# A helical minibinder against a tRNA-specific adenosine deaminase

An arginine near the end of the target's chain offers a binder both a positive charge to pair with and a long stem to pack against. The target is a tRNA-specific adenosine deaminase from Bacteroidota, and the binder was a 93-residue miniprotein. All structures and binding changes below were computed, and none was checked by experiment.

Target sequence: MELYSHEYFMNEAMKQARTAFDDGEIPVGAIVVCRNTIISRAYNQTEKLTDVTAHAEILAITAASNYLGSKYLKECKLYVTLEPCIMCAGATFWAQLGELHFAAEDLHRGFSTLQAPVLHPKTKVFSGMMAQESNHLLQEFFKILRNK

Starting binder: NLRRRVRKAEHRLSAAEFEMGHLKTLLQQHRERVAAARATGRPGDPGVTPADNRRFRREYHEDMRELRAERAELQRRVARLRRLLRRELARQQ

That arginine, Arg146, formed salt bridges with Glu19 on binder helix 1 and Glu66 on helix 2. Helix 1 also crossed a hydrophobic patch that included target Ile26, Leu82, Leu138, Phe142 and Leu145, and reached the target loop carrying Leu107 and His108. Each variant was made from, and compared with, the best design so far, called the template. Substitutions always refer to the binder.

## Around Arg146 and the His108 loop

The first variant changed Glu66 to Arg, replacing one of the acids paired with target Arg146. Under this substitution, predicted binding was essentially unaffected. Arg66 packed against Arg146 despite their like charges, while binder Glu19 lost its packing there. The bridge from position 66 therefore seemed dispensable, and the starting design remained the template.

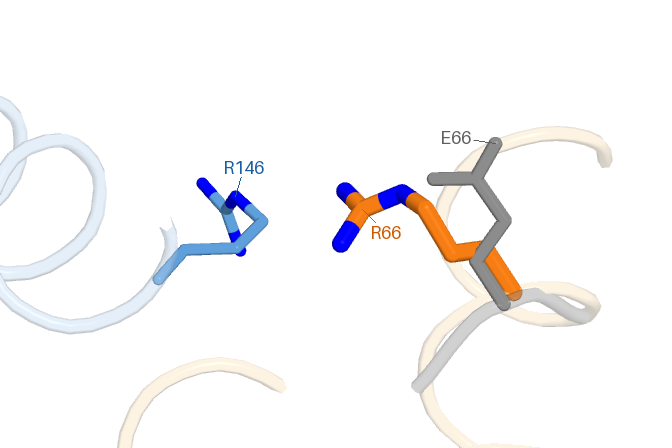
Glu66 to Arg beside target Arg146, with the old side chain gray, the new one orange and target residues blue. Here and below, any dashes link polar atoms that lie close in one sampled model; only those that persist from model to model count as bonds in the text.

Ser14 to Arg was combined with Asp63 to Glu. The serine had no steady target contact, and the aspartate only grazed Arg146. The variant was predicted to perform like the template and was not kept. Arg14 formed a salt bridge with target Glu47, and Glu63 one with Arg146. Exposed ion pairs may barely repay the cost of shedding water.

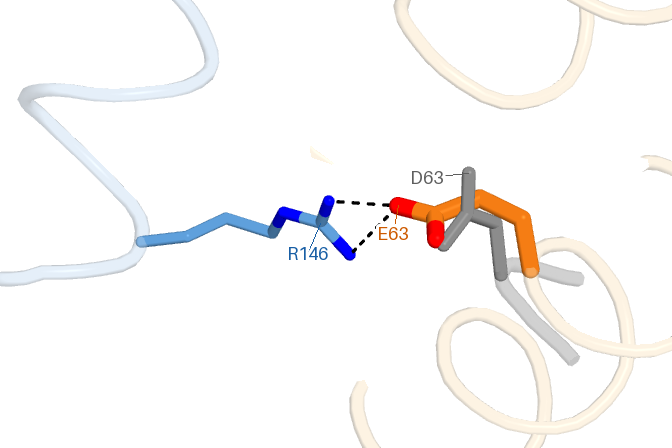
Asp63 to Glu beside target Arg146.

Glu70 to Met replaced another acid at the fringe of Arg146. The computed change in binding was negligible. Met70 and binder Leu67 both packed against the arginine, and binder Asp63 paired with it, but these peripheral contacts apparently added little. The template stood.

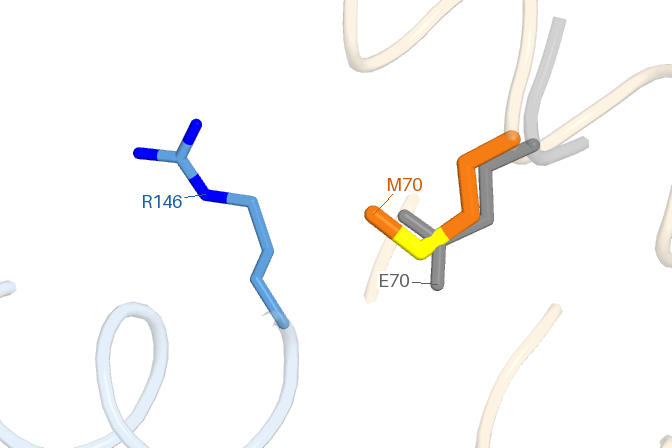
Glu70 to Met next to target Arg146.

Gly21 to Ala added a methyl group where helix 1 had only brushed target His108. Modelled binding stayed about the same, so the glycine remained. Ala21 rested against His108 and Arg109, and binder Leu67 met Arg146. There was room for a methyl, though perhaps too little burial to matter.

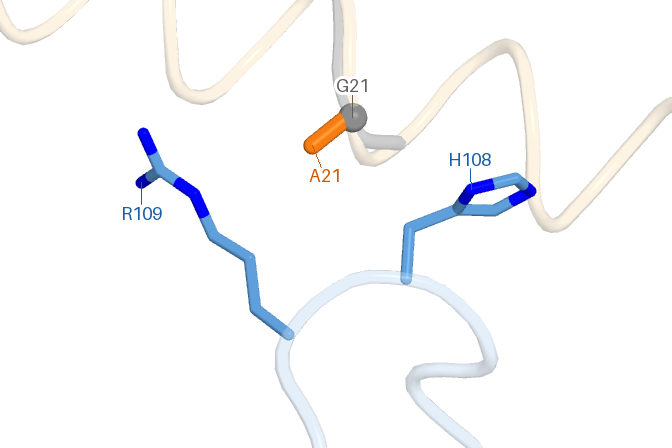
Gly21 to Ala with target His108 and Arg109.

Glu70 to Leu revisited the slight contact with Arg146. This binder was expected to match the template and did not replace it. Leu70 found no steady partner, although binder Asp63 and Leu67 again engaged the arginine.

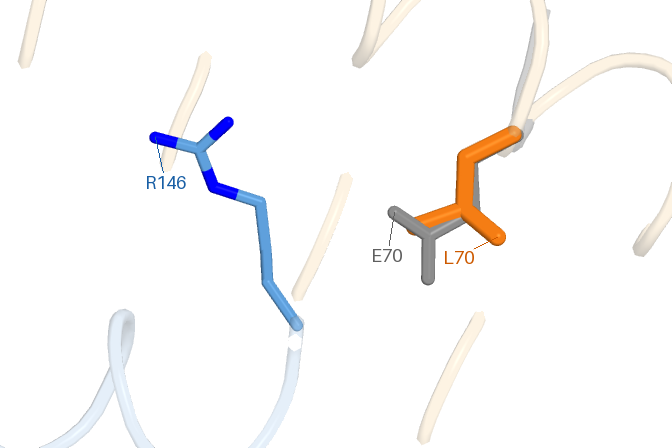
Glu70 to Leu near target Arg146.

## Helix 1 and the adjoining edge of helix 2

Glu19 to Val came with Lys24 to Ser. Besides bridging to Arg146, Glu19 had packed against it and Phe142, while Lys24 had lain against target His108. Predicted binding decreased, and the pair was dropped.

Val19 retained only Phe142, Ser24 made no steady contact, and binder Phe18 and His22 both left Phe142. New contacts from binder Leu26, Asp63 and Leu67 apparently did not compensate. The lost salt bridge was a plausible cause, but either substitution could have contributed.

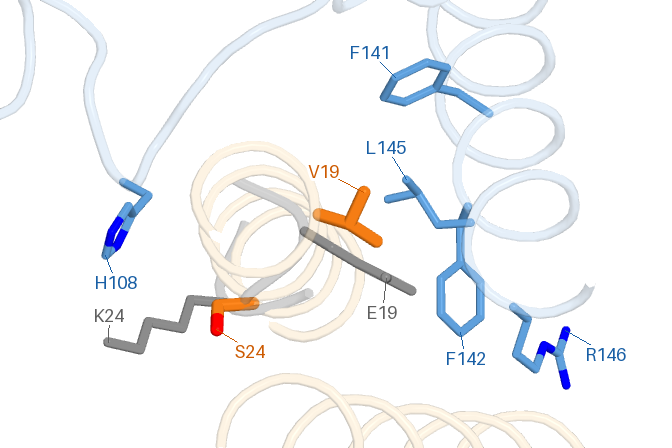
Glu19 to Val and Lys24 to Ser with target His108, Phe142 and Arg146.

Next came Glu19 to Lys with Gln28 to Thr, altering the acid beside Phe142 and Arg146 and a glutamine that leaned on target Leu107. Under these substitutions, predicted binding was far worse, and both were discarded. No reliable bound arrangement emerged, so there were no contacts to interpret. Repulsion between Lys19 and Arg146 was one possible explanation.

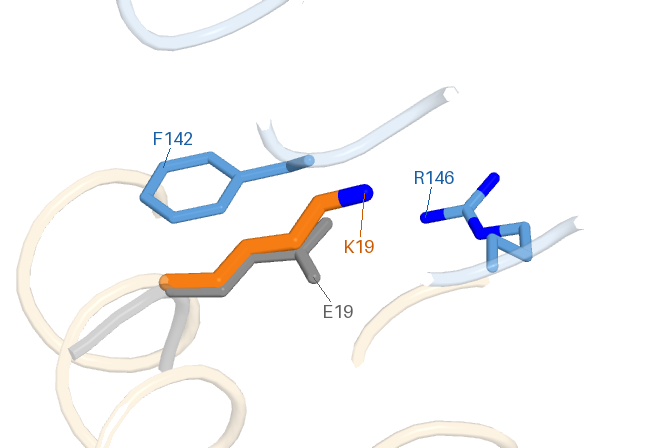
Glu19 to Lys with target Phe142 and Arg146.

Glu70 to Asp shortened the acid that grazed Arg146. The variant was predicted to do about as well as the template, which was retained. Asp70 remained marginal, and binder Lys24 lost its contact with His108 at no apparent cost.

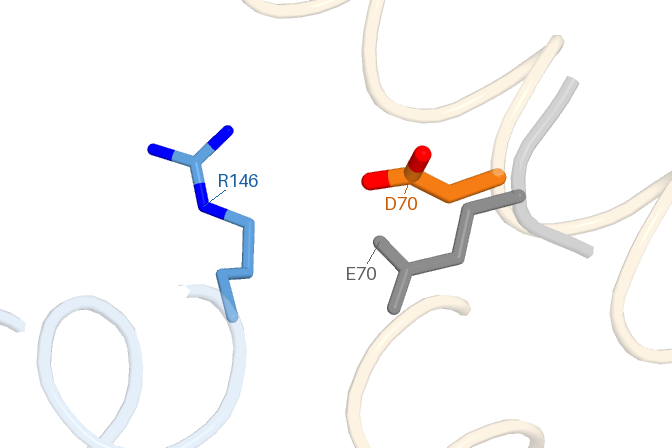
Glu70 to Asp near target Arg146.

Glu70 to Gln removed the charge from the same outlying position. The calculation showed no appreciable binding change, and the template stayed. Gln70 scarcely reached Arg146, binder Asp63 bridged to it, and Lys24 again left His108. Position 70 seemed largely indifferent to charge.

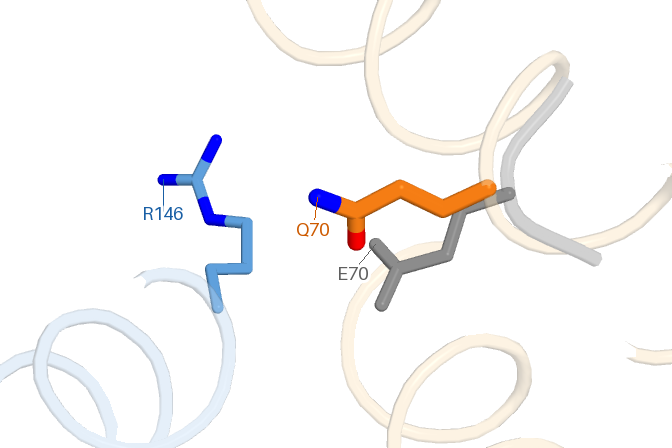
Glu70 to Gln near target Arg146.

Phe18 to Thr was paired with Lys24 to Pro. The phenyl ring had nestled among target Ile26, Leu82 and Phe142, and the lysine had touched His108. Modelled binding became much worse, and neither substitution was kept. The complex could not be modelled with confidence. Proline lacks the amide hydrogen needed in mid-helix and may have distorted helix 1, while threonine may have left a gap; the two effects could not be separated.

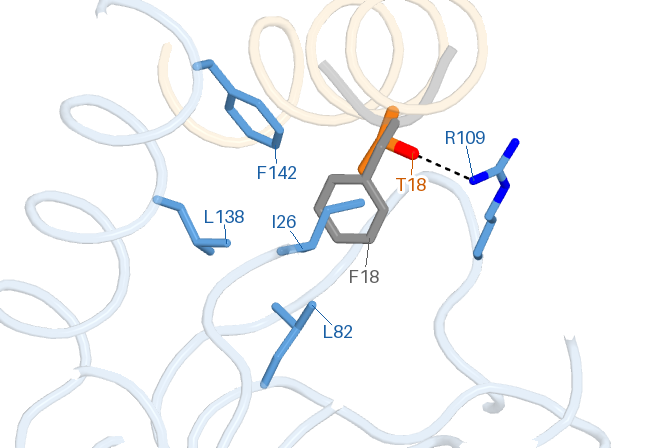
Phe18 to Thr among target Ile26, Leu82 and Phe142.

Another variant joined Arg7 to Ser with Glu19 to Val. Arg7 had skimmed target Glu47 and Thr50, whereas Glu19 had held Phe142 and Arg146. The binder was predicted to underperform the template and was set aside.

Ser7 barely reached Glu47, and Val19 again kept only Phe142. Binder Arg12, Ala15 and His22 gained contacts, but Phe18 lost Phe142 and Lys24 lost His108. Two weaker predictions now shared Val19, which suggested, without proving, that the glutamate mattered.

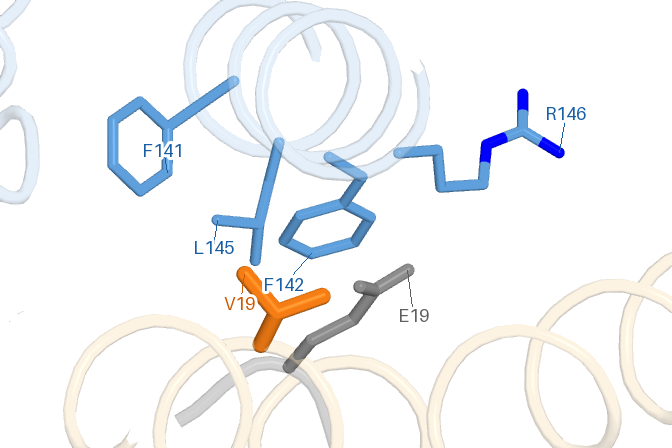
Glu19 to Val with target Phe142 and Arg146.

Gln28 to Glu put a charge on the side chain resting against target Leu107. Computed binding showed no real change, so Gln28 stayed. Glu28 packed in the same place, probably because the two residues share the same carbon stem.

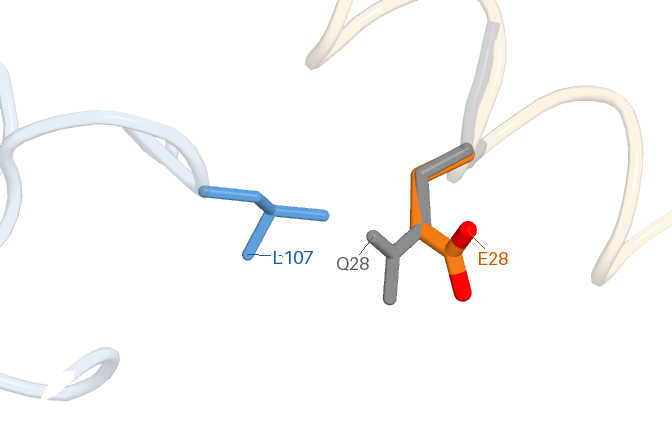
Gln28 to Glu against target Leu107.

Glu19 to Arg and Leu67 to Lys introduced two positive charges, one replacing a salt-bridge partner of Arg146 and the other a leucine that hardly touched it. With this pair, predicted binding was far poorer, and the template was unchanged.

Arg19 contacted only Phe142, and Lys67 stayed at the margin. Binder His22 lost Phe142 and gained a hydrogen bond to target Asn135, while Lys24 left His108. Repulsion near Arg146 was a likely factor, though neither substitution was tested alone.

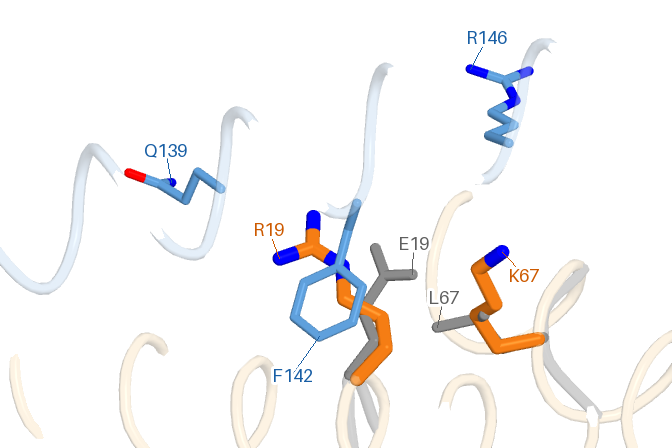
Glu19 to Arg and Leu67 to Lys with target Gln139, Phe142 and Arg146.

## Along the hydrophobic patch

His22 to Leu was combined with Glu70 to Leu. The histidine had packed against target Asn135, Leu138 and Phe142, and the glutamate had lain at the edge of Arg146. The variant was predicted to outperform the template and became the new one.

Leu22 settled against Leu138, Gln139 and Phe142, while Leu70 and binder Leu67 packed on Arg146. Binder Ala15 gained Phe142, and Lys24 lost His108. Leucine plausibly suited this greasy surface better than a polar ring. Since Leu70 alone had made no difference, the gain probably required Leu22, by itself or in combination.

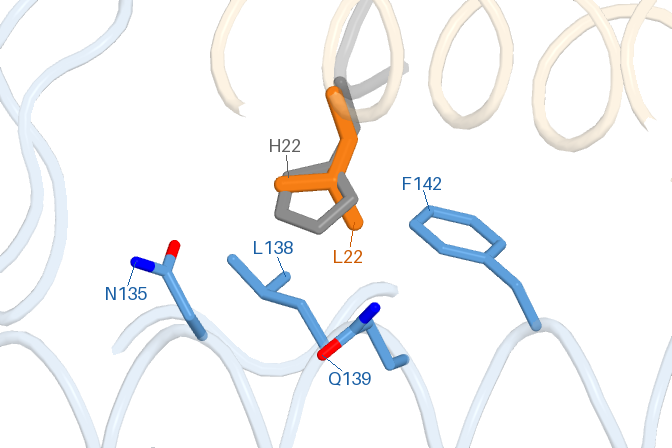
His22 to Leu with target Asn135, Leu138, Gln139 and Phe142.

On this template, Phe18 to Gln replaced the ring lying among target Ile26, Leu82 and Phe142. The predicted change in binding was negligible, and Phe18 was retained. Gln18 packed against Arg109 and Phe142, while binder Arg12 gained a hydrogen bond to the Arg146 backbone and contact with target Lys148. These may have offset the lost packing. An aromatic residue was apparently not essential here, which cautions against blaming Thr18 for the earlier result.

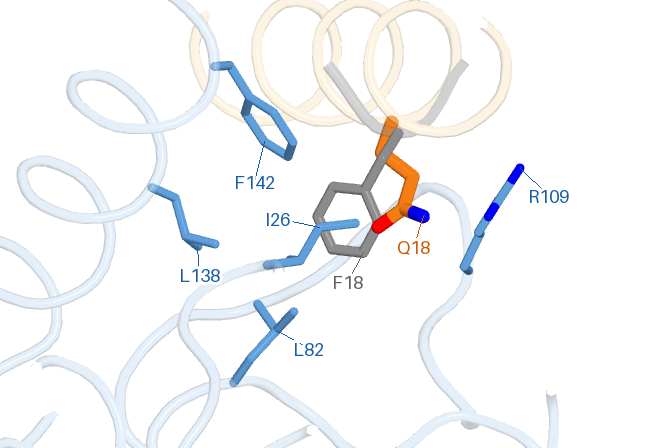
Phe18 to Gln with target Ile26, Leu82, Arg109 and Phe142.

His11 to Phe replaced a residue that hydrogen-bonded to the backbone of target Gly24 and, in this template, both bonded to and packed against Glu47. Under this substitution, predicted binding was better, and the variant became the template.

Phe11 gave up both hydrogen bonds but packed against Ile26, Glu47, Phe141 and Leu145. Binder Leu26 gained Asn135, while Ala15 lost Leu145. Burying a nonpolar ring among these mostly hydrophobic neighbors probably outweighed the lost polar interactions.

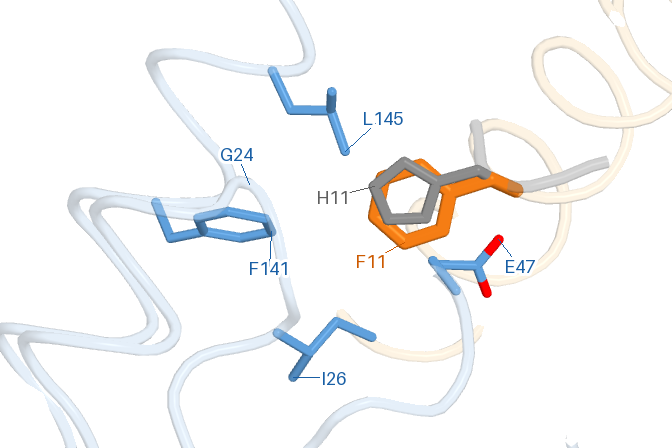
His11 to Phe with target Gly24, Ile26, Glu47, Phe141 and Leu145.

## The interface as a whole

The best design carried His11 to Phe, His22 to Leu and Glu70 to Leu. It was predicted to bind far better than the starting design, with a confidently modelled interface.

Final binder: NLRRRVRKAEFRLSAAEFEMGLLKTLLQQHRERVAAARATGRPGDPGVTPADNRRFRREYHEDMRELRALRAELQRRVARLRRLLRRELARQQ

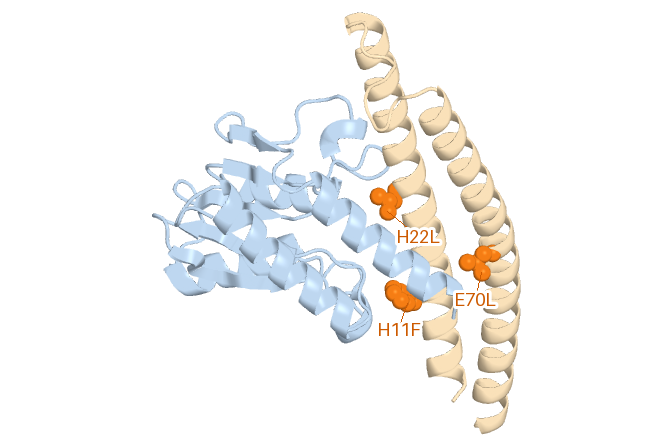
The final complex, with the target pale blue, the binder pale orange and side chains that differ from the start as orange spheres.

The predictions favored a nonpolar face on helix 1: an aromatic ring at binder position 11 against target Ile26, Phe141 and Leu145, and leucine at 22, tested only alongside Leu70, against Leu138 and Phe142. Between them, position 18 accepted phenylalanine or glutamine. They also favored keeping Glu19 paired with Arg146, since every variant that replaced it fared worse, although each carried a second substitution.

At the target loop, binder Thr25 hydrogen-bonded to the Leu107 backbone and Gln29 to Glu105, but neither was varied. Positions 28, 66 and 70 tolerated changes of charge, and extra salt bridges at the rim brought no computed gain. The choices to avoid, as far as paired substitutions could show, were valine or a positive charge at position 19, and proline within helix 1.